Interviewer: The target is the IraD/Gp25-like domain-containing protein from Desulfurobacterium indicum.

Its sequence is: MVEGIEDLRQRVRIVLETPKGFDPHRPEFGSNIWQWLDRPFTEAMPNVIAEAYEAIERWITDFKVSQIKVEEANENGRFFFSIRGIWNGEAVEVEV

The starting minibinder is: SKLRQAKELYAELKRLLREAEESGKESPEEISNIQEAVILAGATVLVVERMPDKEHIKEALKNEIEELIEKVQNPAVKSTLERAVAVLNQ

A model of the two together, with the target as the first chain:
Amino acid sequence: MVEGIEDLRQRVRIVLETPKGFDPHRPEFGSNIWQWLDRPFTEAMPNVIAEAYEAIERWITDFKVSQIKVEEANENGRFFFSIRGIWNGEAVEVEV
Amino acid sequence: SKLRQAKELYAELKRLLREAEESGKESPEEISNIQEAVILAGATVLVVERMPDKEHIKEALKNEIEELIEKVQNPAVKSTLERAVAVLNQ
Repeated sequence: MVEGIEDLRQRVRIVLETPKGFDPHRPEFGSNIWQWLDRPFTEAMPNVIAEAYEAIERWITDFKVSQIKVEEANENGRFFFSIRGIWNGEAVEVEV
Repeated sequence: SKLRQAKELYAELKRLLREAEESGKESPEEISNIQEAVILAGATVLVVERMPDKEHIKEALKNEIEELIEKVQNPAVKSTLERAVAVLNQ
């Protein structure tokens, strides 16, 4: 059983890593961050940040995000997020 | 309009980054700061365009930009970032 902050972290990870349209019952669930993986850094990052805020705002409604830091992993081009915010009245940080 | 202002600020920061890179005089750390400014300005355009009513998101961006203003040494970049904060406050 996954509880507490780890449940939040997994939910955030899932919404950011699931391409929109992947779940046919919820075609709007997820994000299209993946489409920015091979784009120039300064073009990609504004869109990655905005997509992350939008996806969490829409789908993780119990988490009020105050900061998103994004790094692209050089080996595979995967984005890594450090996300701070208020969850259940507490300041938390999740890494996904 | 807020969107037009945000787009103008984003374009200005891209120009300032190109000038800083071409000069060869800025430290790697300052180039990184100016790159972050371009990223935050671009995010501001997208937030103003797509999420104009999301006040906590605009506040988060504003706080990031204010932190960057304290780190940046380039005066034109600082001034342009201050204008981006003003757009987010509208």

Designer: Every structure and outcome here is a computed prediction, with nothing measured in a lab.

Interviewer: The first round puts lysine in place of Ile57, on the binder's third helix. The isoleucine rests against the target's Tyr53 and Glu57. What happens?

Designer: It is predicted to weaken binding greatly, so Ile57 stays. No reliable bound arrangement emerges, leaving no new contacts to read. Lysine might seem a good partner for the glutamate, but the site probably needs a hydrophobic side chain against the tyrosine ring.

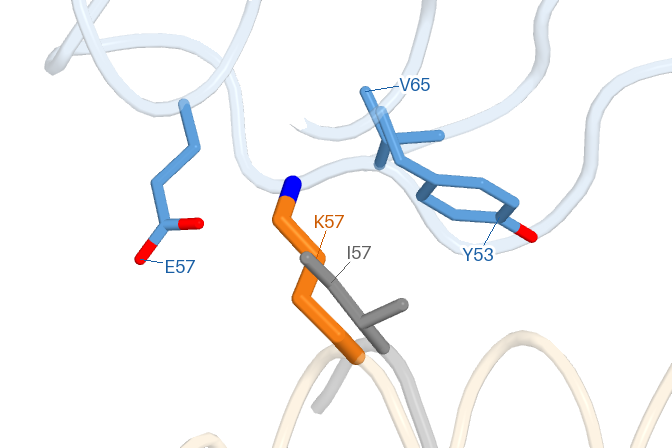
Lysine (orange) in place of the binder's Ile57 (gray), with target residues Tyr53, Glu57 and Val65 in blue. Only one of the repeated predictions is pictured each time, with dashes for its possible hydrogen bonds; the text counts only contacts that most of the models share.

Interviewer: On the same helix, the binder's Ala60 touches the target's Tyr53 and Ser66. How does arginine in place of Ala60 fare?

Designer: That is a large predicted loss, and it is dropped. The binder cannot be placed on the target with confidence. Alanine likely fits where the two surfaces come close, with little room for a long, charged side chain.

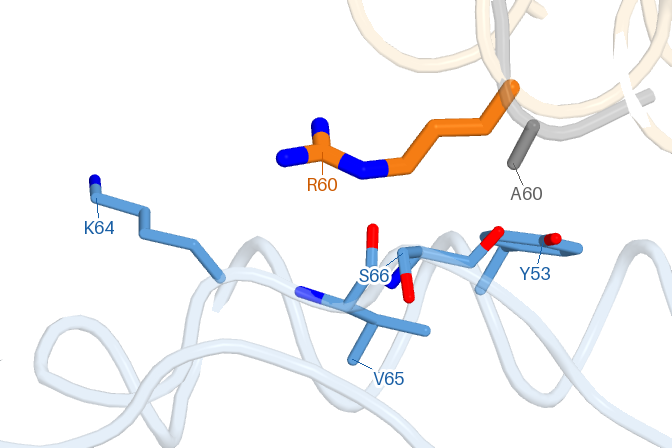
Arginine in place of the binder's Ala60, with target residues Tyr53, Lys64, Val65 and Ser66.

Interviewer: What about valine in place of Met51? This methionine, in the loop between the binder's second and third helices, lies against the target's Ala50 and Glu54.

Designer: The mutation is predicted to weaken binding, so methionine remains. Valine touches the target's Glu54 but misses Ala50, while the binder's Glu64 gains a hydrogen bond to the target's Tyr53. A short, branched side chain may follow this surface less well than flexible methionine.

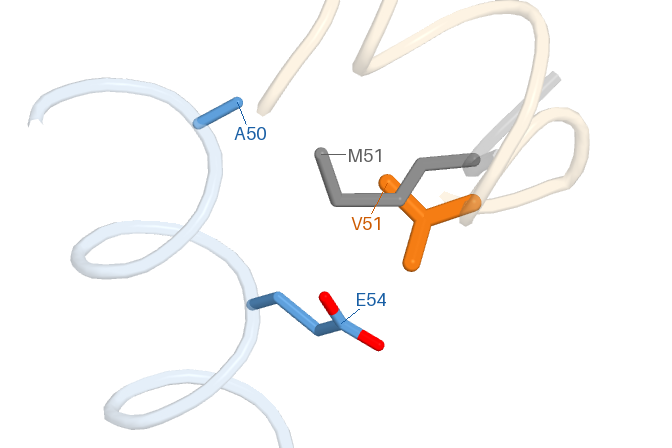
Valine in place of the binder's Met51, with target residues Ala50 and Glu54.

Interviewer: This round combines tyrosine in place of Leu17, on the binder's first helix, with glutamine in place of Ile57. The leucine grazes the target's Thr42, and the isoleucine meets its Tyr53 and Glu57. What is the result?

Designer: A large predicted loss, and neither mutation is kept. There is no trustworthy model of the complex. I suspect position 57, since both designs with a polar residue there fare badly, but the new tyrosine could also contribute.

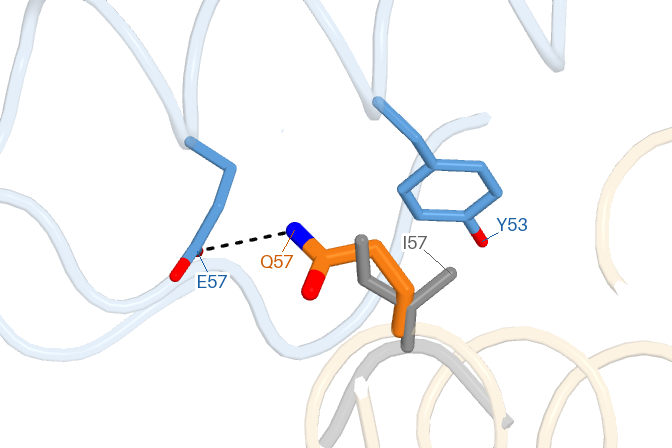
Glutamine in place of the binder's Ile57, with target residues Tyr53 and Glu57.

Interviewer: On the binder's third helix, take phenylalanine in place of Glu64 and lysine in place of Glu67. Glu64 leans on the target's Gln67, which Glu67 only brushes. How does the pair do?

Designer: It is predicted to weaken binding sharply, so both glutamates stay. The bound position is too uncertain to give contacts. An aromatic ring may suit this polar patch poorly, or the more positive charge may be unfavorable near the target's Lys69. The two mutations' effects cannot be separated.

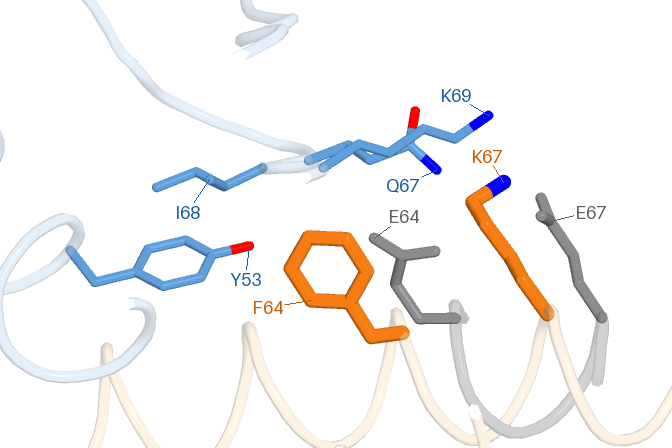
Phenylalanine and lysine in place of the binder's Glu64 and Glu67, with target residues Tyr53, Gln67, Ile68 and Lys69.

Interviewer: Arg50, on the binder's second helix, lightly touches the target's Asn47, Glu51 and Glu54. What does glutamate in place of Arg50 do?

Designer: It gives a predicted loss and is set aside. The glutamate makes no lasting contact with the target. It brings a negative charge near two target glutamates, so repulsion is a plausible cause.

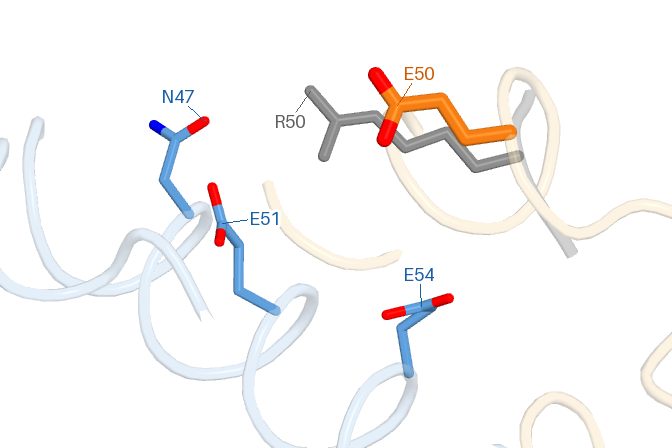
Glutamate in place of the binder's Arg50, with target residues Asn47, Glu51 and Glu54.

Interviewer: In the binder's loop, Lys54 lies against the target's Glu57 and forms a salt bridge with it. What comes of serine in place of Lys54?

Designer: Serine is predicted to strengthen binding, and this becomes the best design so far. It only skims the target's Glu57, so the contacts do not explain the result. An exposed salt bridge can be worth little, because water competes for the charges and holding a lysine still has a cost. A small polar residue may also suit the loop.

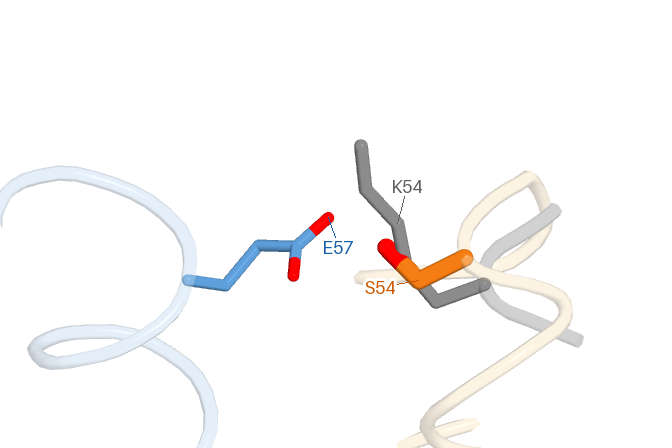
Serine in place of the binder's Lys54, with target residue Glu57.

Interviewer: With Ser54 carried forward, we add leucine in place of Ala6 on the binder's first helix and alanine in place of Lys58 on its third. Neither original residue has a steady contact with the target. What follows?

Designer: A predicted gain, and both join the best design so far. Neither new residue holds a target contact, but the interface shifts. The binder's Ala43 now meets the target's Pro46, and its Val47 meets the target's Ala50. The target's Tyr53 gains contact with the binder's Leu61 and loses it with Ala60. The helices may be settling differently, though neither mutation can be credited alone.

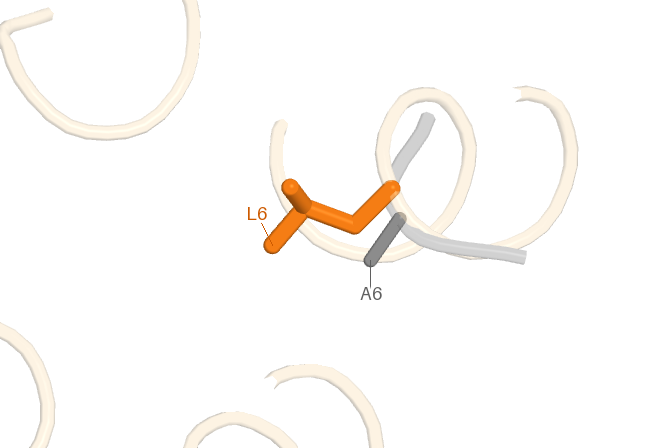
Leucine in place of the binder's Ala6, with no target residue close enough to draw.

Interviewer: From that design, consider phenylalanine in place of Ala43, on the binder's second helix, with histidine in place of Met51. The alanine touches the target's Pro46 and Ile49, and the methionine now touches its Glu54. How does this compare?

Designer: Predicted binding is about the same, so the pair is not adopted. Phenylalanine reaches the target's Ile49, Ala50 and Tyr53, while histidine touches its Tyr53 and Glu54, hydrogen bonding to the latter. The binder's Tyr10 and Lys14 pick up the target's Thr42, and its Gln35 picks up the target's Phe41.

Other changes may cancel these additions. The binder's Ile39 and Val47 lose the target's Pro46 and Ala50, respectively, and the binder's His56 loses its hydrogen bond to the target's Glu57.

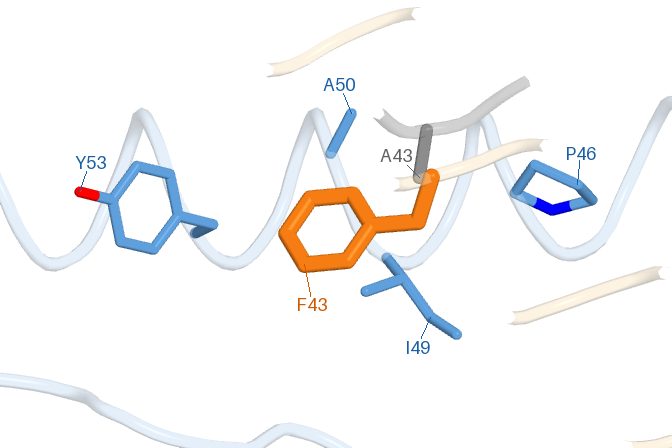
Phenylalanine in place of the binder's Ala43, with target residues Pro46, Ile49, Ala50 and Tyr53.

Interviewer: And histidine in place of Met51 alone, where the binder's loop meets the target's Glu54?

Designer: Alone, it is predicted to weaken binding and is discarded. Histidine keeps that contact and adds a hydrogen bond, and the binder's Ala60 and Glu64 both gain contacts with the target's Tyr53, so the contacts offer no clear explanation. With valine also a predicted loss, methionine's flexible, nonpolar chain may be what matters. The comparison also suggests that the binder's Phe43 offsets the histidine's cost in the previous round.

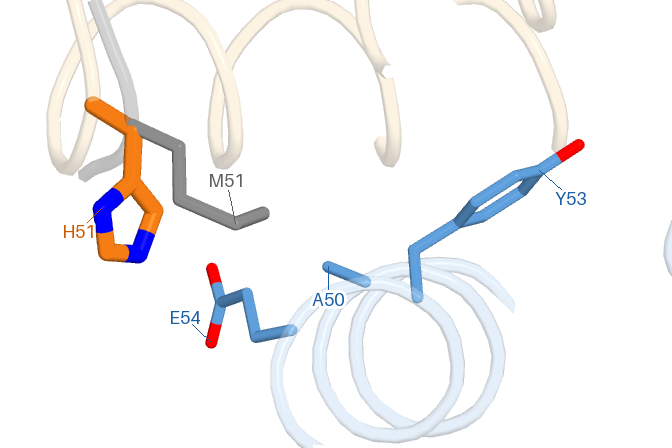
Histidine in place of the binder's Met51, with target residues Ala50, Tyr53 and Glu54.

Interviewer: What about glycine in place of Ala43, whose methyl group sits against the target's Pro46 and Ile49?

Designer: The result is a predicted loss, so the binder keeps alanine. Glycine only grazes the target's Pro46 and Ala50. Removing the methyl probably leaves a gap in the nonpolar packing, and glycine may also loosen the helix.

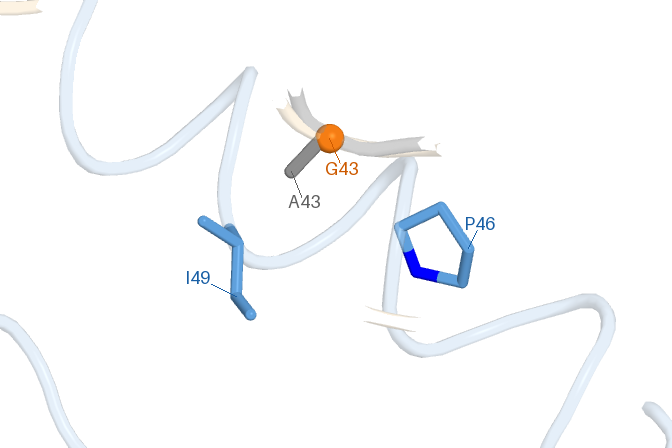
Glycine in place of the binder's Ala43, with target residues Pro46 and Ile49.

Interviewer: Also on the binder's second helix, we have leucine in place of Ile39 and phenylalanine in place of Leu46. Ile39 contacts the target's Phe41, Thr42, Met45 and Pro46, while Leu46 covers the target's Pro46, Asn47 and Ala50. What happens?

Designer: Together they are predicted to weaken binding, and neither is kept. The new leucine touches only the target's Met45 and Ile49, while phenylalanine keeps its predecessor's partners. The binder's Arg50 gains a hydrogen bond to the target's Asn47, but its Val38, Ala43 and His56 lose contact with the target's Thr42, Pro46 and Lys64, respectively. Shape seems to matter as well as hydrophobicity, though either mutation could be responsible.

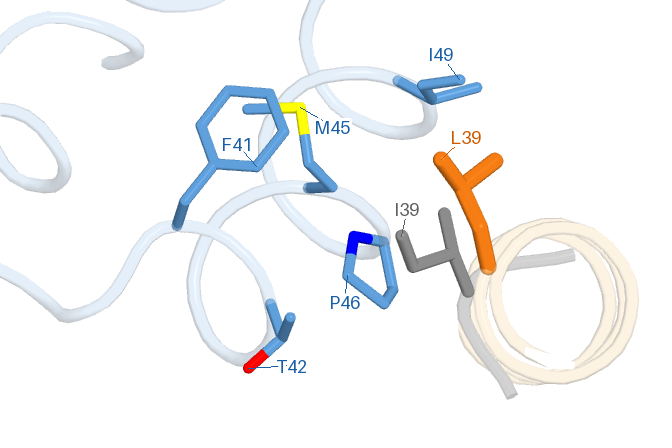
Leucine in place of the binder's Ile39, with target residues Phe41, Thr42, Met45, Pro46 and Ile49.

Interviewer: Ala41, on the same binder helix, has no consistent target contact. How does valine in place of Ala41 do?

Designer: Predicted binding is essentially unchanged, and alanine stays. Valine does not engage the target either, and the binder's His56 loses contact with the target's Lys64. The position seems to tolerate a little more bulk.

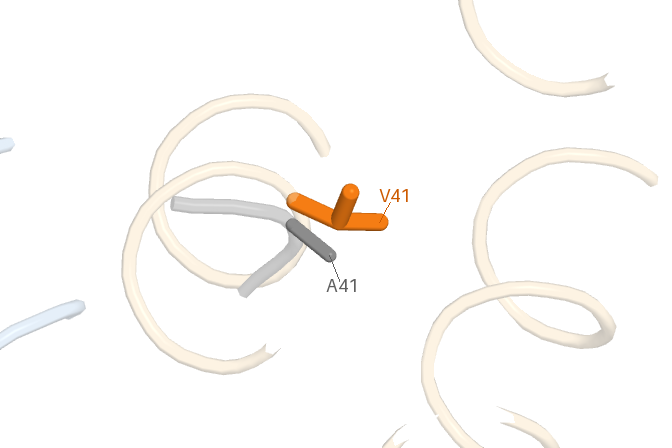
Valine in place of the binder's Ala41, with no target residue close enough to draw.

Interviewer: Back on the binder's third helix come aspartate in place of Glu64 and arginine in place of Glu67. Glu64 now touches the target's Gln67 and forms a salt bridge with its Lys69, while Glu67 has no steady target partner. What is the outcome?

Designer: There is no clear predicted gain or loss, so the glutamates remain. Aspartate hydrogen bonds to the target's Gln67, which arginine brushes. The target's Lys69 loses its salt bridges to binder positions 64 and 36, and its Thr42 loses the binder's Val38. Those bridges appear dispensable here. Since this pair tolerates a positive residue at 67, suspicion for the earlier pair leans toward phenylalanine at 64, without proof.

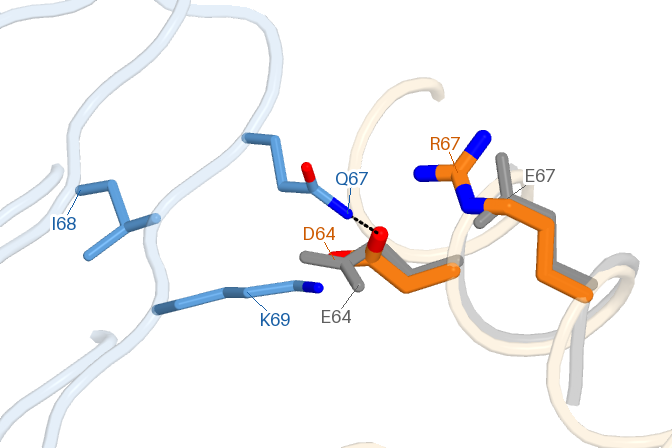
Aspartate and arginine in place of the binder's Glu64 and Glu67, with target residues Gln67, Ile68 and Lys69.

Interviewer: What does lysine in place of Arg50 do? The binder's arginine now makes glancing contact with the target's Asn47, Ala50, Glu51 and Glu54.

Designer: Predicted binding holds about level, and arginine is retained. Lysine, like glutamate earlier, has no steady target contact, yet only glutamate brings a predicted loss. That suggests charge matters more here than any particular contact.

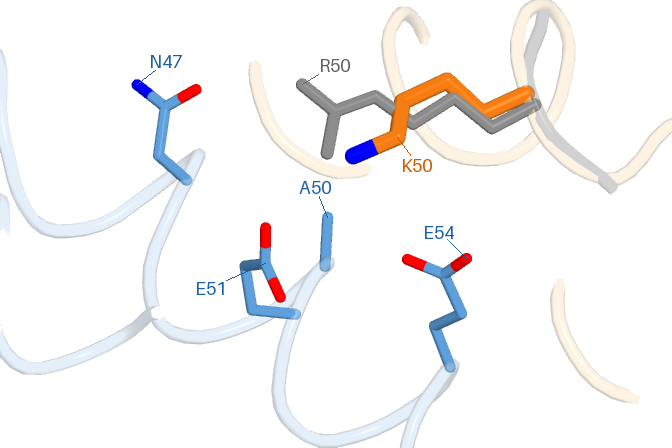
Lysine in place of the binder's Arg50, with target residues Asn47, Ala50, Glu51 and Glu54.

Interviewer: And asparagine in place of Ser54, the binder loop residue that skims the target's Glu57?

Designer: It makes little difference to predicted binding, so serine stays. Asparagine rests against the target's Glu57 and hydrogen bonds to it. As with the original lysine, closer contact from this position seems to bring no advantage.

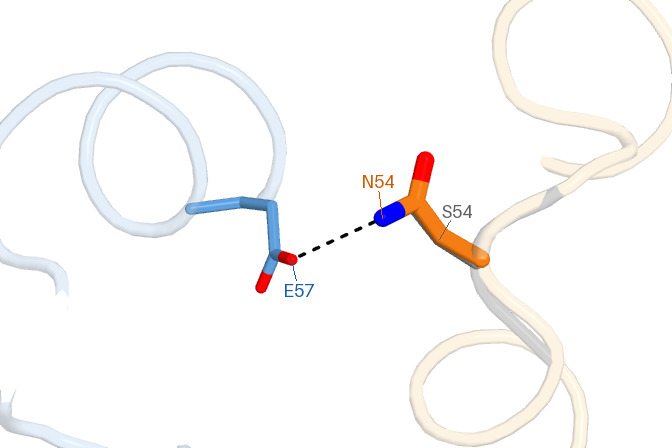
Asparagine in place of the binder's Ser54, with target residue Glu57.

Interviewer: Which design is best overall?

Designer: The one with leucine in place of Ala6, serine in place of Lys54 and alanine in place of Lys58. It is a large predicted gain over the start, with a confidently modelled interface.

Its sequence is: SKLRQLKELYAELKRLLREAEESGKESPEEISNIQEAVILAGATVLVVERMPDSEHIAEALKNEIEELIEKVQNPAVKSTLERAVAVLNQ

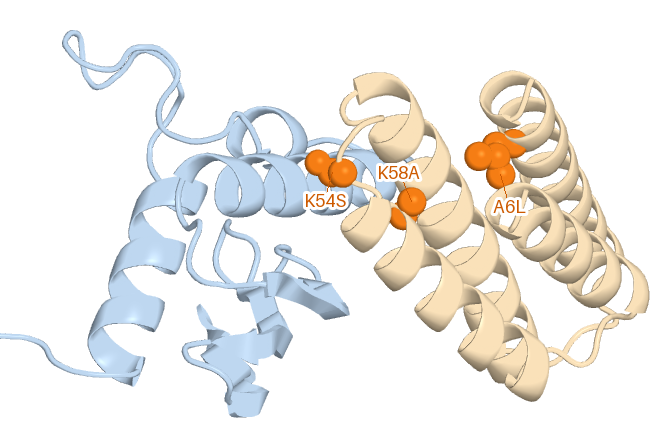
The whole final complex, with the target pale blue, the binder pale orange and the side chains that differ from the start as orange spheres.

Interviewer: What does this target want from a binder?

Designer: The predictions favor a closely fitted nonpolar face on the binder's second helix, where Val38, Ile39, Ala43, Leu46 and Val47 cover the target's helical surface from Phe41 to Ala50. On the binder's third helix, they favor hydrophobic Ile57 and Leu61 against the target's Tyr53, with a small residue at 60.

Around that core, the favored binder has methionine at 51, a positive charge at 50 and a small, neutral polar residue at 54. Its His56 hydrogen bonds to the target's Glu57, and an acidic residue at 64 meets the target's Gln67. The binder's Leu6 and Ala58 are favored as a pair, even without target contacts.

The predictions argue against polar residues at binder position 57, arginine at 60, glycine at 43, glutamate at 50, and valine or histidine alone at 51. They also disfavor Leu39 with Phe46, and Phe64 with Lys67. Above all, they favor preserving the nonpolar fit over adding hydrogen bonds or salt bridges around it.